Scientist: This site on glutathione-dependent peroxiredoxin mixes greasy side chains with charged ones, mostly on loops. How does a minibinder cover the first kind while accommodating the second?

The target is: MTIAKGDSLPSTTFTKMTQNGPEPVGSDEYFAGRTVAIFSVPGAFTPTCSAKHLPGFVEKADALKAKGVDEIACTAVNDVFVMGAWGKSAGADDKVTMLADGNGDFAKAVGLTMDGSKFGLGTRGQRFSMIVKDGVVAELNVEEPGDYKVSSADHMLGQL

The starting binder is: SREAFRRLRRRLRNPEELELLEVFFVFFDVDEMFDMYMEARRESGGRISFEEFFHRRYGGFPLSREDYEIMLRLAREEFAEMERELRQ

A model of the two together, with the target as the first chain:
Amino acid sequence: MTIAKGDSLPSTTFTKMTQNGPEPVGSDEYFAGRTVAIFSVPGAFTPTCSAKHLPGFVEKADALKAKGVDEIACTAVNDVFVMGAWGKSAGADDKVTMLADGNGDFAKAVGLTMDGSKFGLGTRGQRFSMIVKDGVVAELNVEEPGDYKVSSADHMLGQL
Amino acid sequence: SREAFRRLRRRLRNPEELELLEVFFVFFDVDEMFDMYMEARRESGGRISFEEFFHRRYGGFPLSREDYEIMLRLAREEFAEMERELRQ
Repeated sequence: MTIAKGDSLPSTTFTKMTQNGPEPVGSDEYFAGRTVAIFSVPGAFTPTCSAKHLPGFVEKADALKAKGVDEIACTAVNDVFVMGAWGKSAGADDKVTMLADGNGDFAKAVGLTMDGSKFGLGTRGQRFSMIVKDGVVAELNVEEPGDYKVSSADHMLGQL
Repeated sequence: SREAFRRLRRRLRNPEELELLEVFFVFFDVDEMFDMYMEARRESGGRISFEEFFHRRYGGFPLSREDYEIMLRLAREEFAEMERELRQ
């Protein structure tokens, strides 16, 4: 059920905000032939995500690319308007691609969801990071609830 | 915040409370909450209770009454500890 190192990523569709509005991003095409650093947060604009996780990947983006990462992506169970606005506010620009998983299809397909319904947050993705090579999971770093350590950009740098 | 989570985990009365605590710590920053509480107490001249503060800031979530009381109890216990640590 939960994705593991060595597995192929499921085929899902993200949405990305562009100058021309929302555009679909098929996972098969996005990951094909690339080494992608992708990280998942439980929600855009939430405390750890905004204070640490996304800023850390923005700061380390050039270092990650120097180690062979072609693309750096952030995903969350939020719509494309929220993800676009969050990326802009964090200065993600050309350093981190903001991939909206608004229906939670990717989080469900990889088996890394959490139930935020008691707080009015619905079903969300867990906090994790992956190094994905040509659509195959090379590293998977899933946080224990409330932690922020193994899914960080700094930790990922040590895996390259 | 990781230290706070571990302290609160040790004070759980049953396993069901763990799930609630875990979701809370994923989405909220207990150190920020404490700072806001201490500021609210200062601005009110010490008159605002923790319970009043907690309700004003976090009473809007659609928690059941039972779950709300669990969160209130856990947060009160942690803030009392953090306040004691601040005085040391």

Colleague: Mutations let us explore that, each step being compared with the reference, the best design so far. All structures and binding changes here are computed predictions, not measurements.

Scientist: Binder Asp67 forms a salt bridge with target Lys118. After D67Y, does the design bind more or less avidly?

Colleague: Far less avidly, the prediction says. No reliable pose emerges, but losing the charge pair is a likely cause.

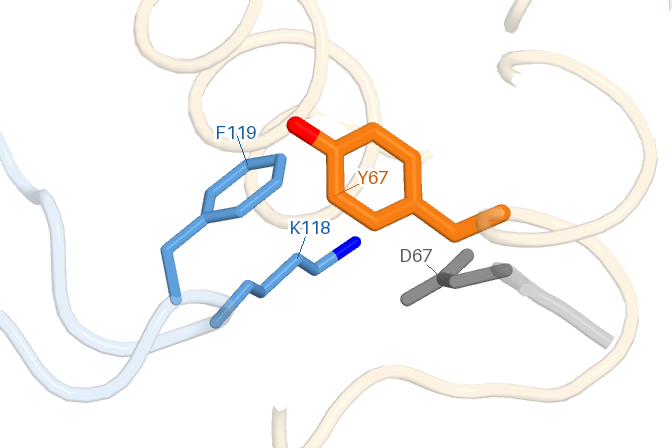
D67Y laid onto the earlier pose near target Lys118 and Phe119, with the old side chain gray, the new one orange and target residues blue. In every panel, a dashed line is a polar contact in that particular model; the text goes by what most predictions agree on, which may be fewer bonds.

Scientist: Binder Glu16, in helix 2, has no lasting target contact. What is the expected affinity change for E16D?

Colleague: A decrease, with an uncertain pose. Contacts don't explain it, though aspartate generally suits helices less well than glutamate.

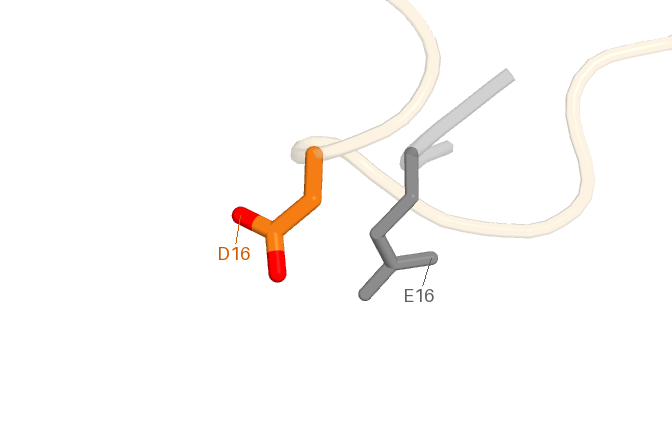
E16D, with no target residue near enough to draw.

Scientist: Phe61, in a binder loop, rests against target Phe119. How does F61V change binding?

Colleague: It erodes predicted binding. The new arrangement is unclear, but valine may be too short to reach the target's ring.

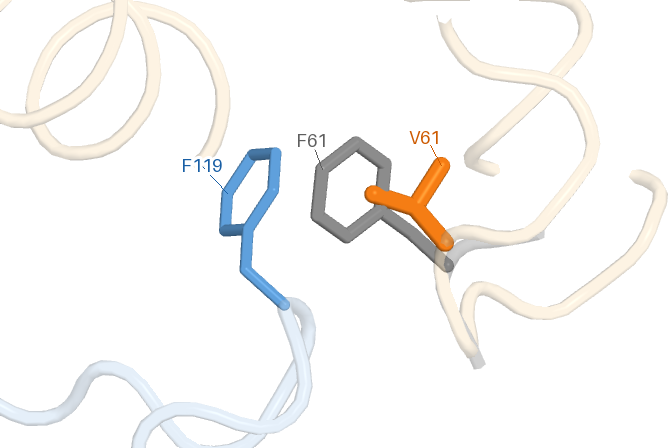
F61V beside target Phe119.

Scientist: Binder Phe27, in helix 2, touches target Pro42, Thr46, Met114, Leu121 and Arg124. Binder loop residues Pro62 and Leu63 both meet target Phe119, plus Gly120 and Lys118 respectively. Is binding worse or better with F27R, P62Q and L63I?

Colleague: Much worse, by prediction, with no dependable pose. Putting arginine in a largely greasy patch beside target Arg124 could be costly, but any of these mutations may contribute.

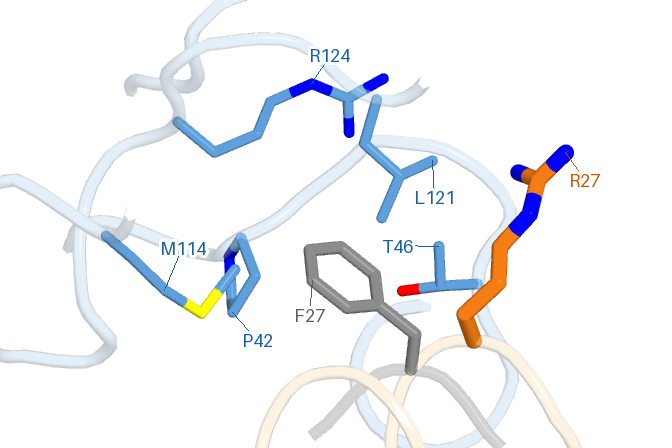
F27R among target Pro42, Thr46, Met114, Leu121 and Arg124.

Scientist: Binder Arg2, in helix 1, lies near the like charge of target Lys149, and binder Val23, in helix 2, touches target Met114 and Phe119. How does R2W with V23Y compare with the reference?

Colleague: It falls short in predicted affinity and cannot be placed with confidence. Either new ring might be too bulky.

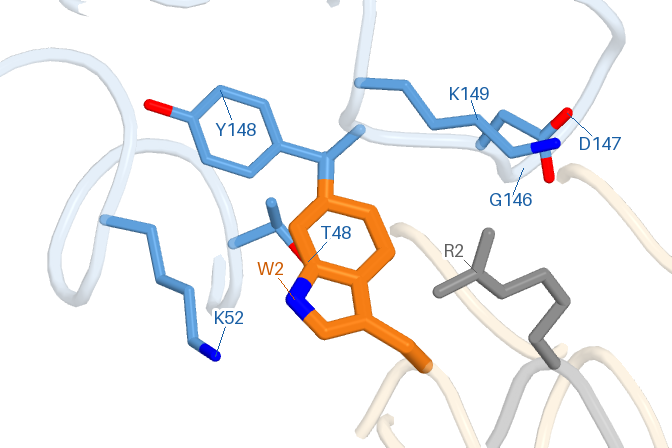
R2W near target Gly146, Asp147, Tyr148 and Lys149.

Scientist: Take V23F alone, at that same contact with target Met114 and Phe119. Better, worse or a tie?

Colleague: Worse, as computed. The pose is unresolved, but together with the tyrosine variant this suggests little room for a ring here.

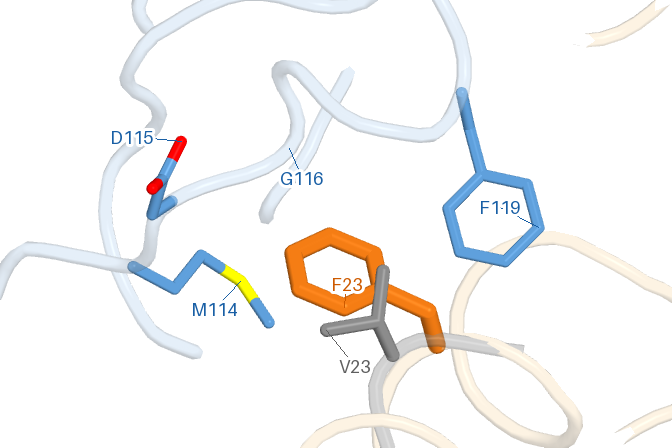
V23F beside target Met114, Asp115, Gly116 and Phe119.

Scientist: Return to binder Phe27, on the patch around target Met114, and binder Pro62 and Leu63, on target Phe119. After F27W, P62K and L63W, is binding more or less avid?

Colleague: Far less avid in the model, with no trustworthy pose. The tryptophans may crowd the interface, or losing proline may loosen the loop.

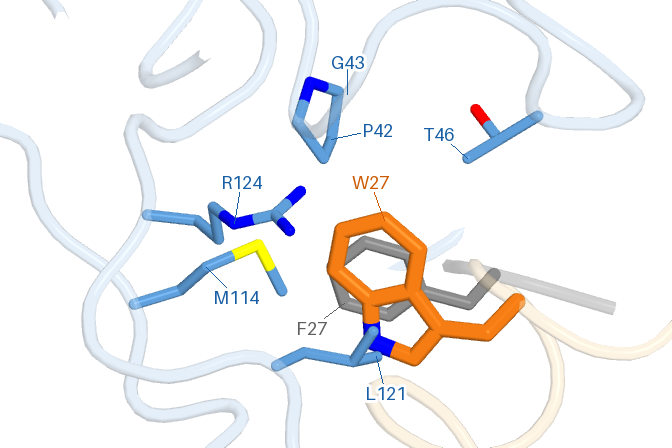
F27W among target Pro42, Thr46, Met114, Leu121 and Arg124.

Scientist: Binder Phe5, in helix 1, grazes target Pro145, while binder Val23 and Phe27 share target Met114. What affinity change is expected from F5Y, V23Q and F27L?

Colleague: An increase, so this becomes the reference. Binder Tyr5 settles against target Pro145, and binder Leu27 against target Met114, Phe119 and Leu121. Binder Gln23 hydrogen-bonds to target Asp115 and the backbone of Ser117 and Lys118. Binder Arg2 also gains a salt bridge to target Asp147. Glutamine plausibly satisfies polar loop atoms that valine could not, though the credit belongs to the whole set.

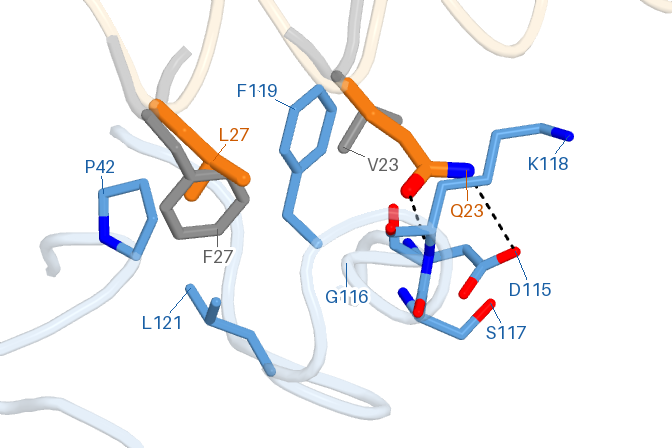
F27L and V23Q with target Pro42, Asp115, Ser117, Lys118, Phe119 and Leu121.

Scientist: Binder Leu27 now has those greasy contacts, and binder Pro62 still touches target Phe119 and Gly120. What do L27W and P62D do to binding?

Colleague: They erode it severely in the prediction, and the pose shifts. Binder Trp27 reaches further, to target Pro42, Thr46 and Arg124, but binder Asp62 only brushes target Lys118, and binder Tyr5 trades its packing on target Pro145 for a hydrogen bond to the backbone. A larger side chain may gain contacts while displacing its neighbours, although the lost proline could matter as much.

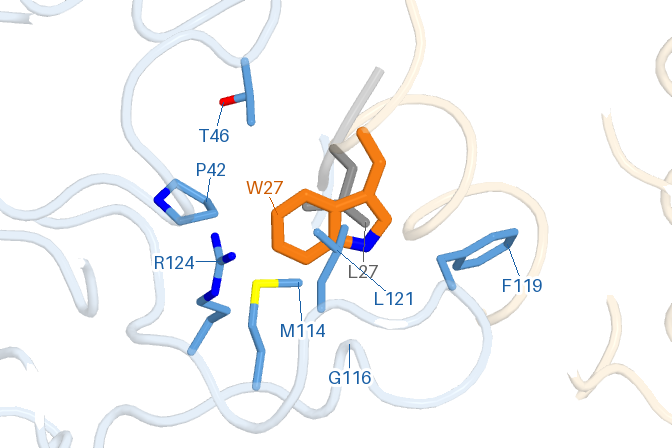
L27W among target Pro42, Thr46, Met114, Phe119, Leu121 and Arg124.

Scientist: In helix 2, binder Phe25 touches target Gly146, and binder Val26 touches target Pro42 and Met114. Does binding get worse or better with F25V and V26A?

Colleague: Better, the model suggests, and both carry forward. Binder Val25 meets target Pro145 and Gly146, binder Ala26 keeps target Met114, and binder Arg2 adds a backbone hydrogen bond with target Asp147. Smaller side chains may let the helix seat more comfortably.

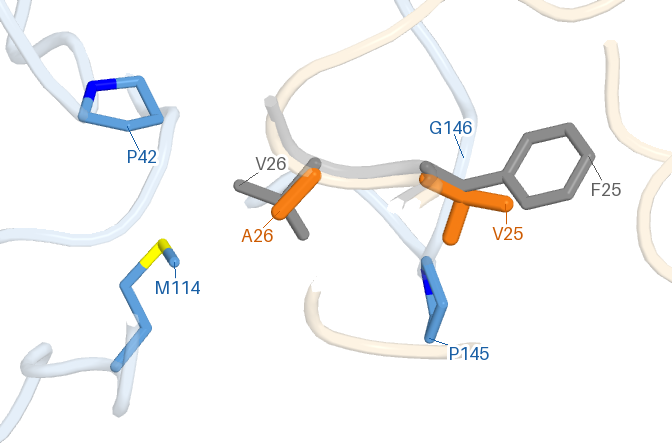
V26A and F25V with target Pro42, Met114, Pro145 and Gly146.

Scientist: Binder Phe61 still leans on target Phe119. How does F61L compare with the reference?

Colleague: It falls far short in computed affinity. Binder Leu61 keeps that contact, but hydrogen bonds vanish between binder Gln23 and target Asp115, and between binder Arg2 and target Asp147. Since valine also lost, the aromatic ring may help position the wider interface.

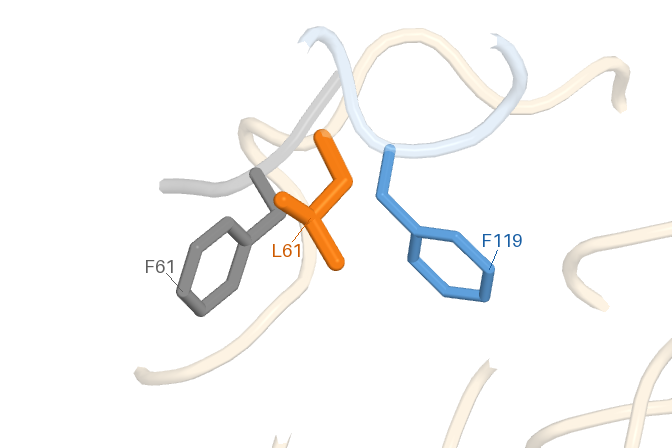
F61L beside target Phe119.

Scientist: In helix 2, binder Leu20 lies against target Lys118 and Phe119, and binder Glu22 skims target Pro145. Combine L20T and E22F with F61L, at the Phe119 contact: better, worse or a tie?

Colleague: Far worse, by prediction, with no settled pose. F61L alone was already very costly, so this step says little about the other two.

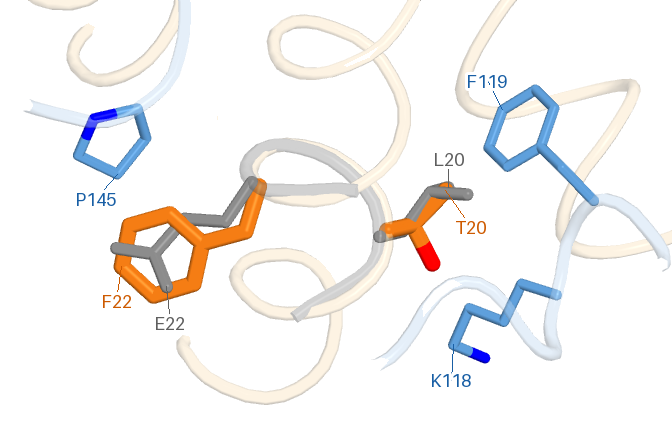
L20T and E22F with target Lys118, Phe119 and Pro145.

Scientist: Binder Glu19, also in helix 2, only just reaches target Lys118. After E19W, does the design bind more or less avidly?

Colleague: Much less avidly, as modelled, and its placement is uncertain. So slight a contact doesn't explain that; perhaps tryptophan is too large for this polar edge.

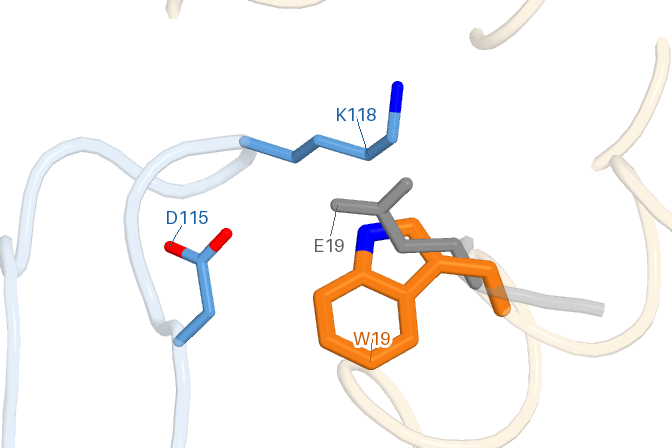
E19W near target Asp115 and Lys118.

Scientist: Binder Leu8, in helix 1, has no persistent target contact. Binder Glu32, in helix 3, pairs with target Lys52, and binder Met71, in helix 5, touches target Phe119. What is the expected affinity change for L8M, E32D and M71L?

Colleague: An increase, and all three join the reference. Binder Asp32 keeps the salt bridge, Leu71 keeps the packing, and Met8 still has no steady partner. Binder Arg2 loses its contact with target Glu144. None of this accounts for the gain.

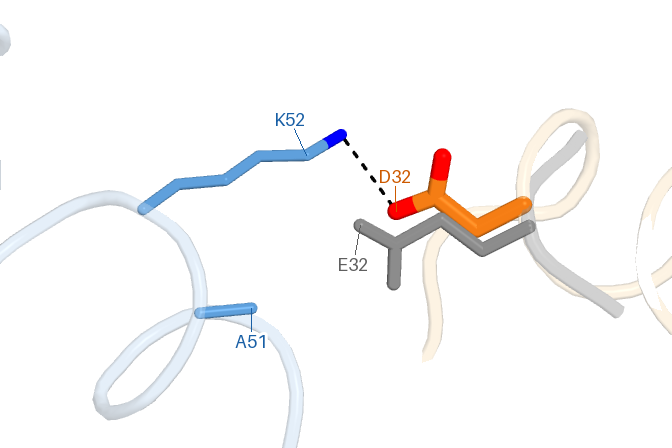
E32D beside target Ala51 and Lys52.

Scientist: Binder Glu22 now rests on target Pro145. How does E22L change binding?

Colleague: It boosts predicted binding and is kept. Binder Leu22 covers the same proline, and binder Arg2 regains target Glu144. Leucine probably suits the nonpolar ring better, and removing a negative charge near this acidic loop may help.

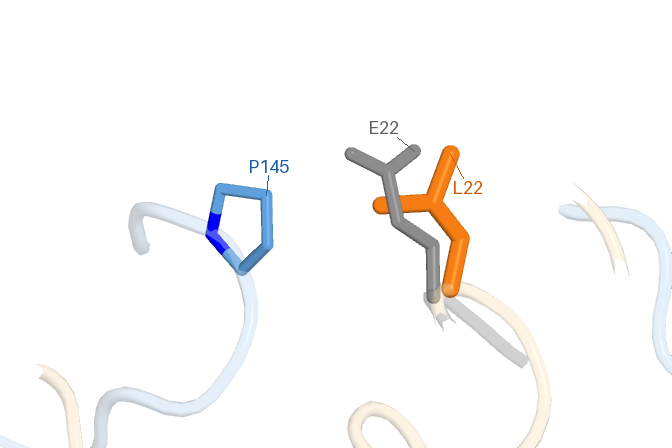
E22L beside target Pro145.

Scientist: Binder Arg6, in helix 1, and Phe54, in helix 4, lack stable target contacts, while binder Pro62 meets target Phe119 and Gly120. Is binding worse or better with R6L, F54H and P62A?

Colleague: Worse, as computed, so the reference stands. None of the new side chains holds a target contact. Binder Arg2 switches its salt bridge from target Asp147 to Glu144, and binder Asp67 loses packing against target Lys118. Losing the proline's contacts is a plausible cause, though it isn't isolated.

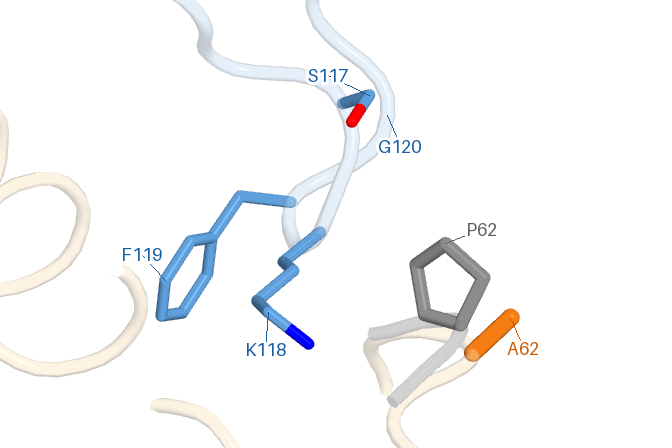
P62A near target Ser117, Lys118, Phe119 and Gly120.

Scientist: Which design is best overall?

Colleague: The one carrying F5Y, L8M, E22L, V23Q, F25V, V26A, F27L, E32D and M71L, which is predicted to bind far better than the start.

Its sequence is: SREAYRRMRRRLRNPEELELLLQFVALFDVDDMFDMYMEARRESGGRISFEEFFHRRYGGFPLSREDYEILLRLAREEFAEMERELRQ

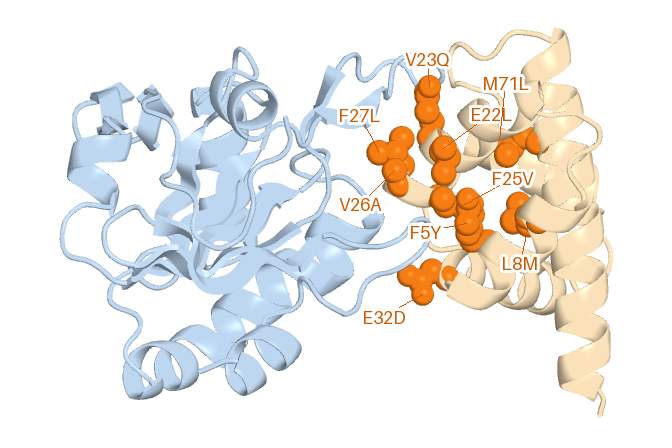
The whole final complex, with the target pale blue, the binder pale orange and side chains that differ from the start as orange spheres.

Scientist: What does this target want from a binder?

Colleague: The predictions favor a greasy cradle for target Phe119, built from binder Leu20, Phe24, Leu27, Phe28, Phe61, Pro62, Leu63 and Leu71, with the ring at 61 preserved. They favor covering target Pro145 too, with binder Tyr5, Leu22 and Val25.

Polar groups complete the fit. Binder Gln23 hydrogen-bonds to the target loop around Asp115. Binder Asp67 pairs with target Lys118, binder Asp29 and Asp32 with target Lys52, and binder Arg2 with target Asp147.

On the binder, the predictions disfavor large rings at 19, 23 and 67, and shortening Glu16. Compact side chains at 25 to 27 appear in winning steps, while tryptophan or arginine at 27 and every replacement of Pro62 appear in losing ones. Those lessons are less certain, because the mutations always came in combination.